Fitting a minibinder to tyrosine--tRNA ligase

A surface that mixes aromatic and aliphatic side chains with charged ones poses a chemical problem: a binder has to cover the greasy parts without stranding charges away from water. This site on a metazoan tyrosine--tRNA ligase, built from helices and nearby loops, is such a surface. All structures and binding outcomes described here were computed, not measured.

Target sequence: MATSTDPPKSPTDPSSLTAEEKHHLITRNLQEVLGDDTLRKILPERNISIYWGTATTGKPHIAYFVCIAKISDFLKAGCAVTVLLADLHGYLDNLKAPWELLAHRVKYYEFIIKSMLESIGVPLEKLKFVRGTDYQLSREYTLDVYKMTSVVSQHDAKKAGAEVVKQVKFPLLSGLLYPGLQALDEEYLKVDAQFGGEDQRKIFTFAEKYLPRLRYKKRIHFMNP

Starting binder, 63 residues with three helices: SNYVEEFRRLLIRLYGDDISDDELEFKVSLLRGTPEKQKENVETVRKIVEMEEELNGVSPSSN

Predicted complex (target, then binder):
Amino acid sequence: MATSTDPPKSPTDPSSLTAEEKHHLITRNLQEVLGDDTLRKILPERNISIYWGTATTGKPHIAYFVCIAKISDFLKAGCAVTVLLADLHGYLDNLKAPWELLAHRVKYYEFIIKSMLESIGVPLEKLKFVRGTDYQLSREYTLDVYKMTSVVSQHDAKKAGAEVVKQVKFPLLSGLLYPGLQALDEEYLKVDAQFGGEDQRKIFTFAEKYLPRLRYKKRIHFMNP
Amino acid sequence: SNYVEEFRRLLIRLYGDDISDDELEFKVSLLRGTPEKQKENVETVRKIVEMEEELNGVSPSSN
């Protein structure tokens, strides 16, 4: 057994964590990790980047504290974290929020989430907020949306969105676009992983299936209970 | 100008019965910073409340 000669680092400094300590912080209290073998290969070499998205269609409630706790764990482990304020997904949901309302919700969600993270005292230098329509309306993203619609069946899109898109008596076409856009966001936010709740599992496995068909690498997926 | 009290009233309208007193006071405590920043955040929530009530056809409560 090789003995380490490195001096011990302070346990409160993220730069002092071993790859295994980072892995523990990242994965603790998660219900499931898709791609854990990939995660274990990356961490000895570099930190990972993660995004968590909220469609800005509801009201931030105490349940967001559970997600905020994991974002804190990710930041403590040295991860770069992007919070996606997913206004386009809020528009595509069958709840029909108008654009002006979504713009105000984006501001409110950013304020609440940032303030909650500040209140718990973790370093925020690697935290950023991205509004979905800042990149999702680009020519490049739009062409990839059309490409996604050319390879995804209606059945797979409907199945992937079953627990996330608002279920209504007469579903609209916009709901069928939702899972494909969420898969593309993993590429366009340039992340190694996406984080979400258990209700996201079908969209995560959808993304693992379809990103490679557009010649993009599949990502790691983290699921809270 | 007491932005904290207006913010509390707006949060009660936004969440209705879906917010506990403890969660409400926690959210109210997040309204900090300069008066200009506080005003900006209050105006944002006011716009959300007004637009949601208009979209849902909810008459303002007089209680």
């Amino acid at each position: 057994m090789a003995t380490s000669t490195d001096p011990p680092k302070s346990p409160t400094d993220p730069s002092s964590l071993t790859a295994e300590e980072k892995h523990h912080l990242i994965t603790r209290n998660l219900q499931e990790v898709l791609g854990d073998d990939t995660l274990r290969k990356i961490l000895p070499e570099r930190n990972i980047s993660i995004y968590w998205g909220t469609a800005t269609t509801g009201k931030p409630h105490i349940a967001y504290f559970v997600c905020i706790a994991k974002i804190s764990d990710f930041l403590k482990a040295g991860c770069a974290v992007t919070v996606l304020l997913a206004d386009l997904h809020g528009y595509l949901d069958n709840l029909k929020a108008p654009w002006e309302l979504l713009a105000h919700r984006v501001k409110y969600y950013e304020f609440i989430i940032k303030s909650m993270l500040e209140s718990i005292g973790v370093p925020l230098e690697k935290l950023k907020f991205v509004r979905g329509t800042d990149y999702q309306l680009s020519r490049e993203y739009t062409l990839d949306v059309y490409k996604m619609t050319s390879v995804v069946s209606q059945h797979d899109a409907k199945k992937a969105g079953a627990e996330v898109v608002k279920q209504v008596k007469f579903p609209l076409l916009s709901g069928l676009l939702y899972p494909g856009l969420q898969a593309l966001d993993e590429e366009y936010l340039k992340v190694d992983a996406q984080f979400g709740g258990e209700d996201q599992r079908k969209i995560f496995t959808f993304a693992e299936k379809y990103l490679p068909r557009l010649r993009y690498k599949k990502r790691i997926h983290f699921m809270n209970p | 100008s007491n932005y904290v009290e207006e913010f509390r009233r707006l949060l009660i309208r936004l969440y209705g019965d879906d917010i506990s007193d403890d969660e409400l006071e926690f959210k109210v405590s997040l309204l900090r910073g300069t008066p200009e920043k506080q005003k900006e955040n209050v105006e944002t929530v006011r716009k959300i409340v007004e637009m949601e009530e208009e979209l849902n056809g909810v008459s303002p409560s007089s209680n």

The complex formed by the target and the binder bearing L11Y was predicted to be far looser than with the starting design, the initial running best. In binder helix 1, L11 had only grazed target Y108. Tyrosine packed and hydrogen-bonded there, but binder L14 lost its contact with that ring, suggesting that the added bulk disturbed neighboring packing.

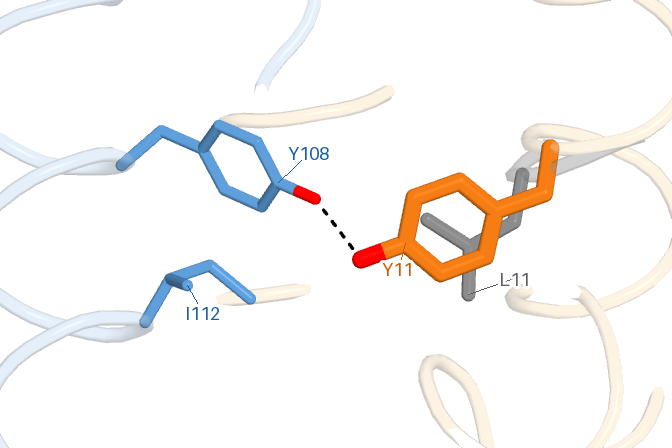
L11Y beside target Y108 and I112, with the old side chain gray, the new one orange and target residues blue. Here and below, any dashes link polar atoms that lie close in one sampled model; the description keeps to bonds found in a majority of the models.

For T44I, in helix 3, the prediction was essentially unaltered binding. Threonine had rested against target H104, K107 and Y108, and isoleucine kept K107 and Y108. The hydroxyl was apparently dispensable, but the edit brought no advantage and was not kept.

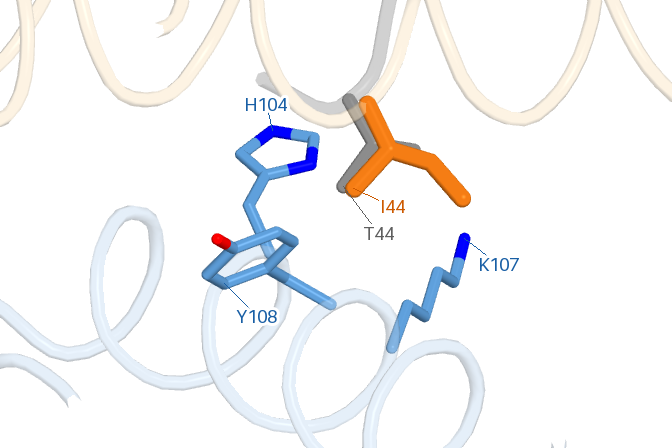
T44I with target H104, K107 and Y108.

The next mutant paired L31K with T44H, and predicted binding worsened sharply. In helix 2, position 31 went from brushing target F111 to brushing S115 and E118. Binder H44 hydrogen-bonded to target H104 but left Y108, while binder F7 shifted from target F111 to Y108. Poorer coverage of these rings may have been the cost, though neither edit could be blamed alone.

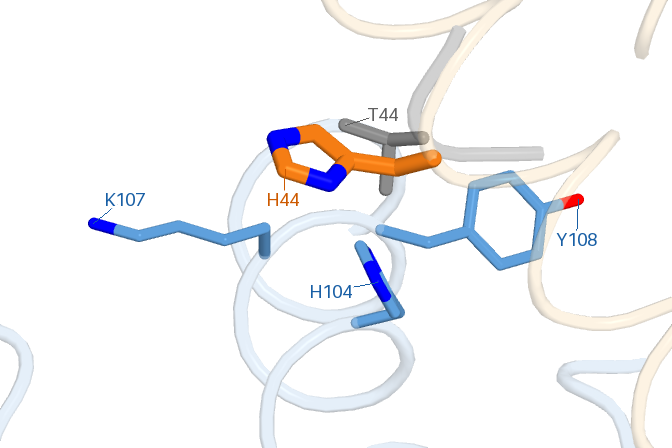
T44H with target H104, K107 and Y108.

The E52F variant seemed, in the model, to bind far less strongly than the running best. The glutamate in helix 3 had lain against target L101 and formed a salt bridge with R105. Phenylalanine merely skimmed R105, so losing the charge pair was a plausible cause.

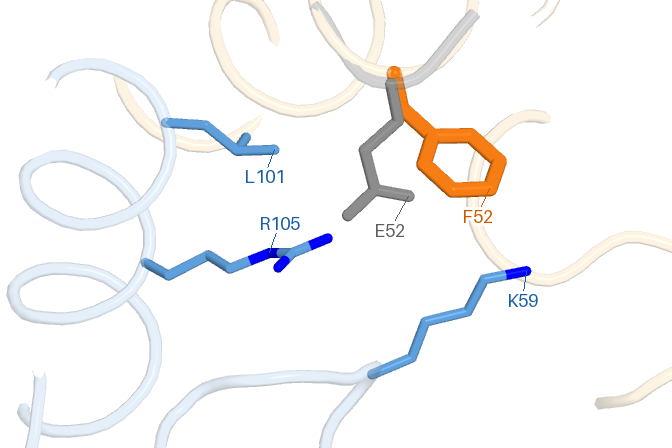
E52F with target K59, L101 and R105.

With E52D, the modelled complex was about as tight as with the running best. The shorter aspartate lost target L101 but preserved the salt bridge to R105. Set beside the phenylalanine mutant, this suggested that charge mattered more than reach. E52 stayed.

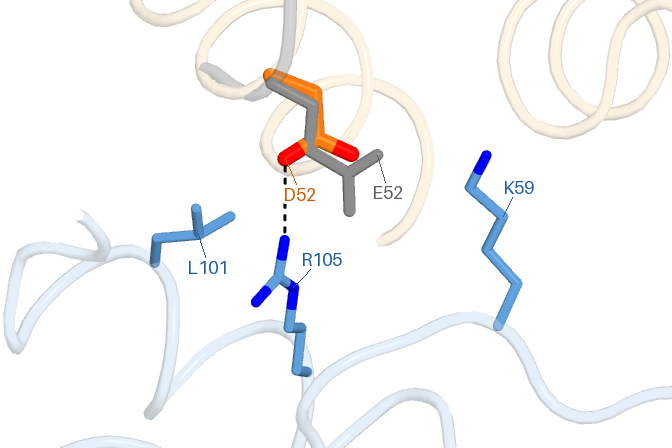
E52D with target K59, L101 and R105.

Model output for E23K with I48F indicated impaired binding. In helix 2, E23 had touched target H61 and I62 and hydrogen-bonded to the I62 backbone, whereas lysine found no lasting partner. In helix 3, F48 retained isoleucine's contacts with target L101, H104, R105 and Y108, but binder T44 lost H104 and Y108. The charge reversal, crowding by the ring, or both could have been responsible.

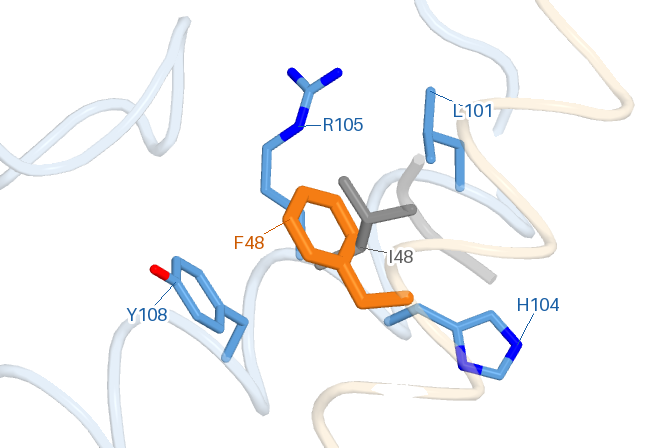
I48F with target L101, H104, R105 and Y108.

Next came V45Y, and computed binding worsened. Both side chains reached target Y108 from helix 3, but with tyrosine the contacts of helix 1 rearranged: binder F7 moved from target F111 to Y108, L14 lost target Y108, and Y15 stopped packing against target P60. As with L11Y, there may have been too little room for another ring.

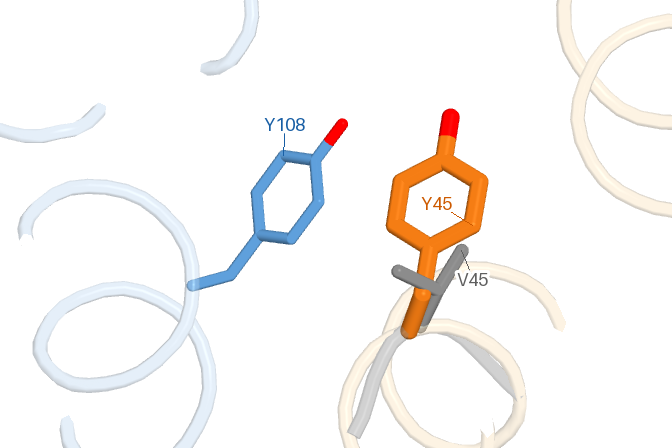
V45Y beside target Y108.

The variant carrying L14K and Y15F was expected to bind about as strongly as the running best. Together, the original helix 1 residues had covered target K59, P60, H61 and Y108, with hydrogen bonds to K59, Y108 and the P60 backbone. Their replacements only grazed Y108. The contacts did not explain why so much loss was tolerated, and the starting design stayed in place.

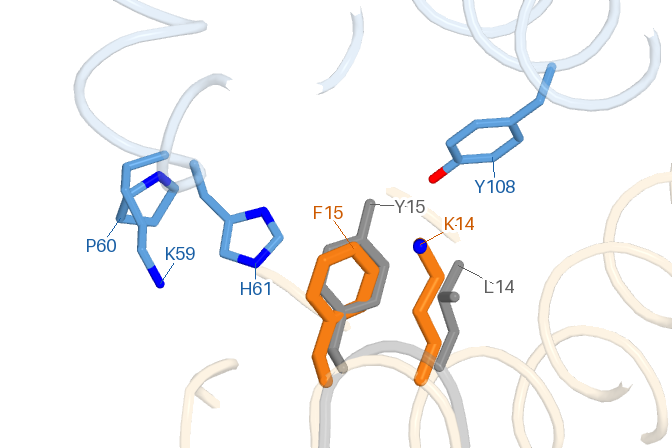
L14K and Y15F with target K59, P60, H61 and Y108.

The binder bearing K27I formed a complex predicted to be tighter than with the running best. Lysine, in helix 2, had hydrogen-bonded to the backbone of target P60, while isoleucine lightly touched P60, Y108 and I112. These faint contacts explained little, but a nonpolar side chain may have suited such surroundings better than a charge, which is costly to take out of water. K27I was carried forward.

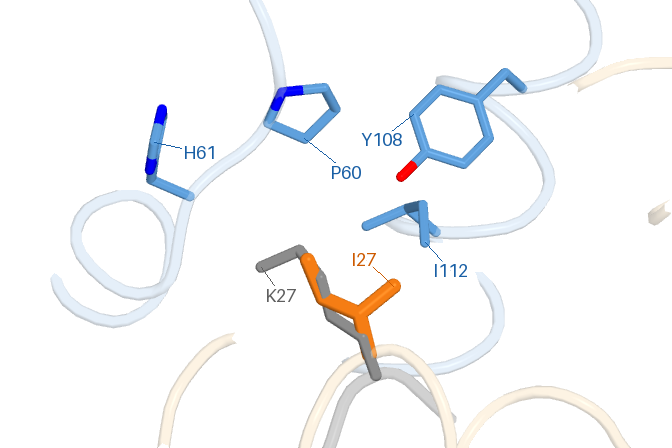
K27I with target P60, H61, Y108 and I112.

For F26Q, the model gave roughly unchanged binding relative to the K27I design. The helix 2 phenylalanine had leaned on target I62, F65 and M116, and glutamine made no persistent contact. That hydrophobic packing apparently contributed less than its appearance suggested. The edit was not adopted.

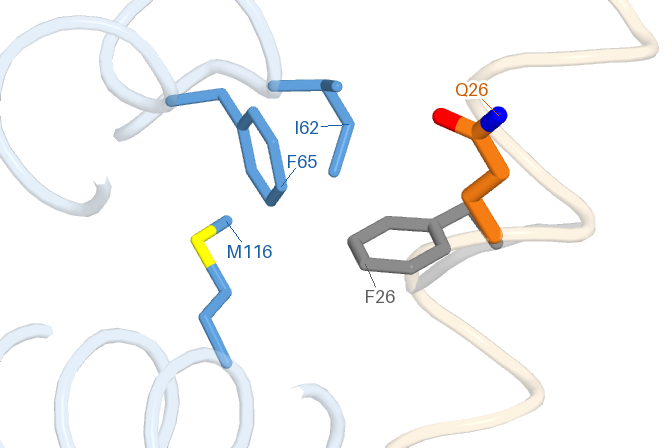
F26Q with target I62, F65 and M116.

The following edit was T34H, and predicted binding improved. In the loop between helices 2 and 3, threonine had made no stable contact. Histidine settled against target F111 and S115 and hydrogen-bonded to E118, a fitting role for a flat ring with polar nitrogens. Binder L31 and K37 also gained target F111, and the new contacts seemingly outweighed those lost by binder F7, L14 and T44. T34H joined K27I in the running best.

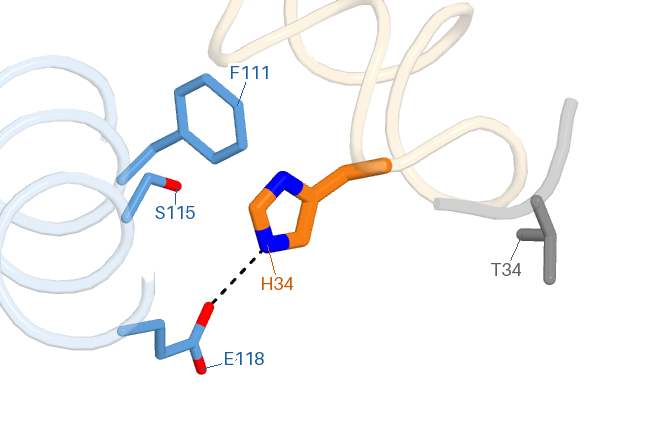
T34H with target F111, S115 and E118, the old binder laid onto the new pose.

The mutant combining I27L and N41M appeared, by computation, to bind more strongly than the running best. Leucine packed against target I112, which isoleucine had only brushed. In helix 3, methionine kept asparagine's contact with target F111 and added K107, probably along the lysine's hydrocarbon stem. Either could have improved the nonpolar fit, and both were carried forward.

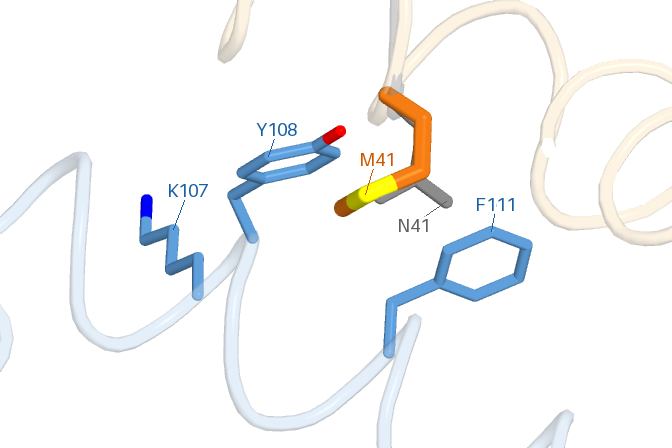
N41M with target K107, Y108 and F111.

With K47R, the complex was predicted to be about as tight as with the running best. Arginine in helix 3 kept lysine's contact with target H104 and added a salt bridge to E100. Competition from water can leave such a pair with little net benefit, which may have happened here. K47 was retained.

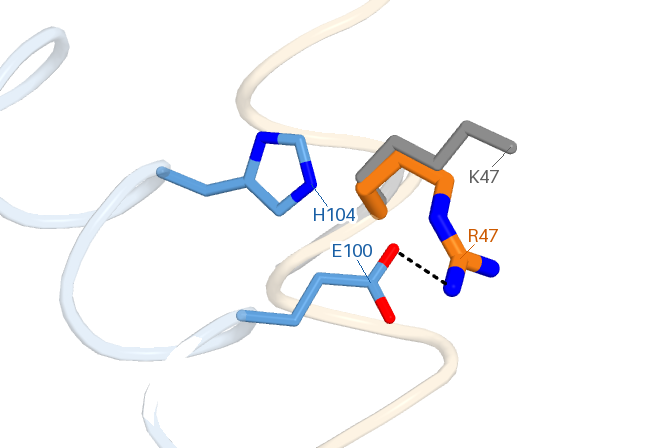
K47R with target E100 and H104.

The computed result for F26S was little change in binding. Serine gave up the ring's contacts with target F65 and M116 and made no steady ones of its own. Like glutamine, it implied that this position bore little of the load. The running best kept F26.

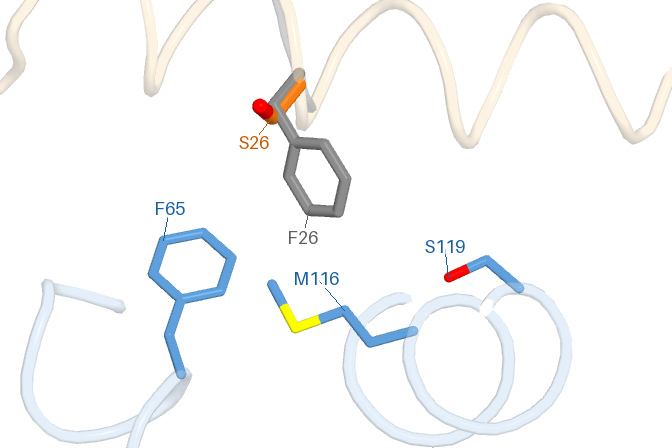
F26S with target F65, M116 and S119.

When M41R was tried, modelled binding worsened. Arginine still met target F111 but lost K107, and binder H34 no longer packed against target F111 and S115. A positive charge near K107 may have been repelled, unsettling the binder's loop as well. Methionine stayed.

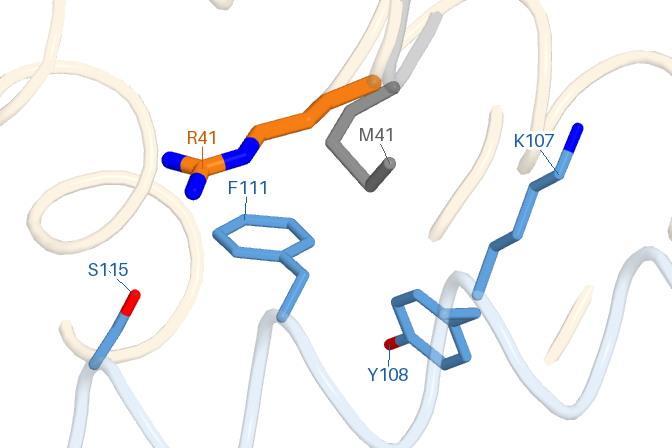
M41R with target K107, Y108, F111 and S115.

The H34L variant was expected to bind less strongly than the running best. Leucine preserved contact with target F111 but lost S115 and the hydrogen bond to E118, while binder M41 slipped off target K107. Taken with the original threonine, this suggested that the position needed both reach and polarity.

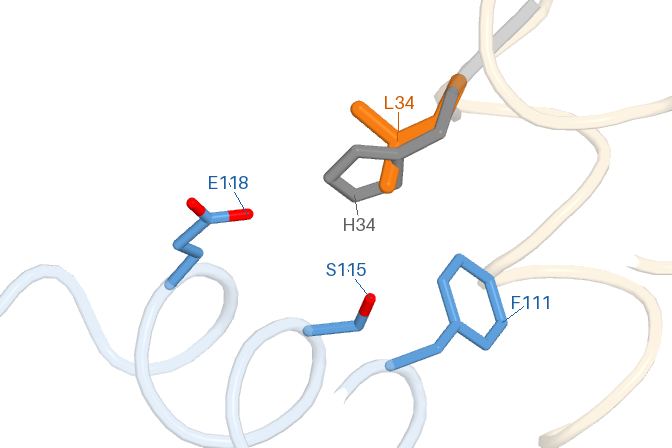
H34L with target F111, S115 and E118.

The best design overall carried K27L, T34H and N41M. It was predicted to bind far better than the starting design, and its interface was modelled with confidence.

Final sequence: SNYVEEFRRLLIRLYGDDISDDELEFLVSLLRGHPEKQKEMVETVRKIVEMEEELNGVSPSSN

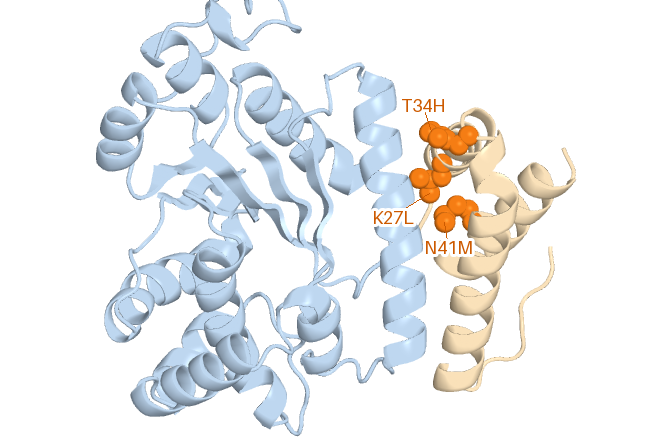
The whole final complex, with the target pale blue, the binder pale orange and the side chains changed by K27L, T34H and N41M as orange spheres.

The predictions favored a binder that covered target Y108, F111 and I112 while pairing with nearby charges. That meant an aliphatic side chain at binder position 27, facing target I112, and methionine at 41, spanning target K107 and F111. It also meant histidine at 34, able both to pack and to hydrogen-bond with target E118, and an acid at 52, opposite target R105. Binder positions 26 and 47, and 14 and 15 together, tolerated the edits tried.

The predictions argued against tyrosine at binder positions 11 or 45 beside target Y108, positive charge at 27 or 41, and purely hydrophobic replacements at 34 or 52. L31K with T44H, and E23K with I48F, were disfavored as pairs, with their individual effects unresolved.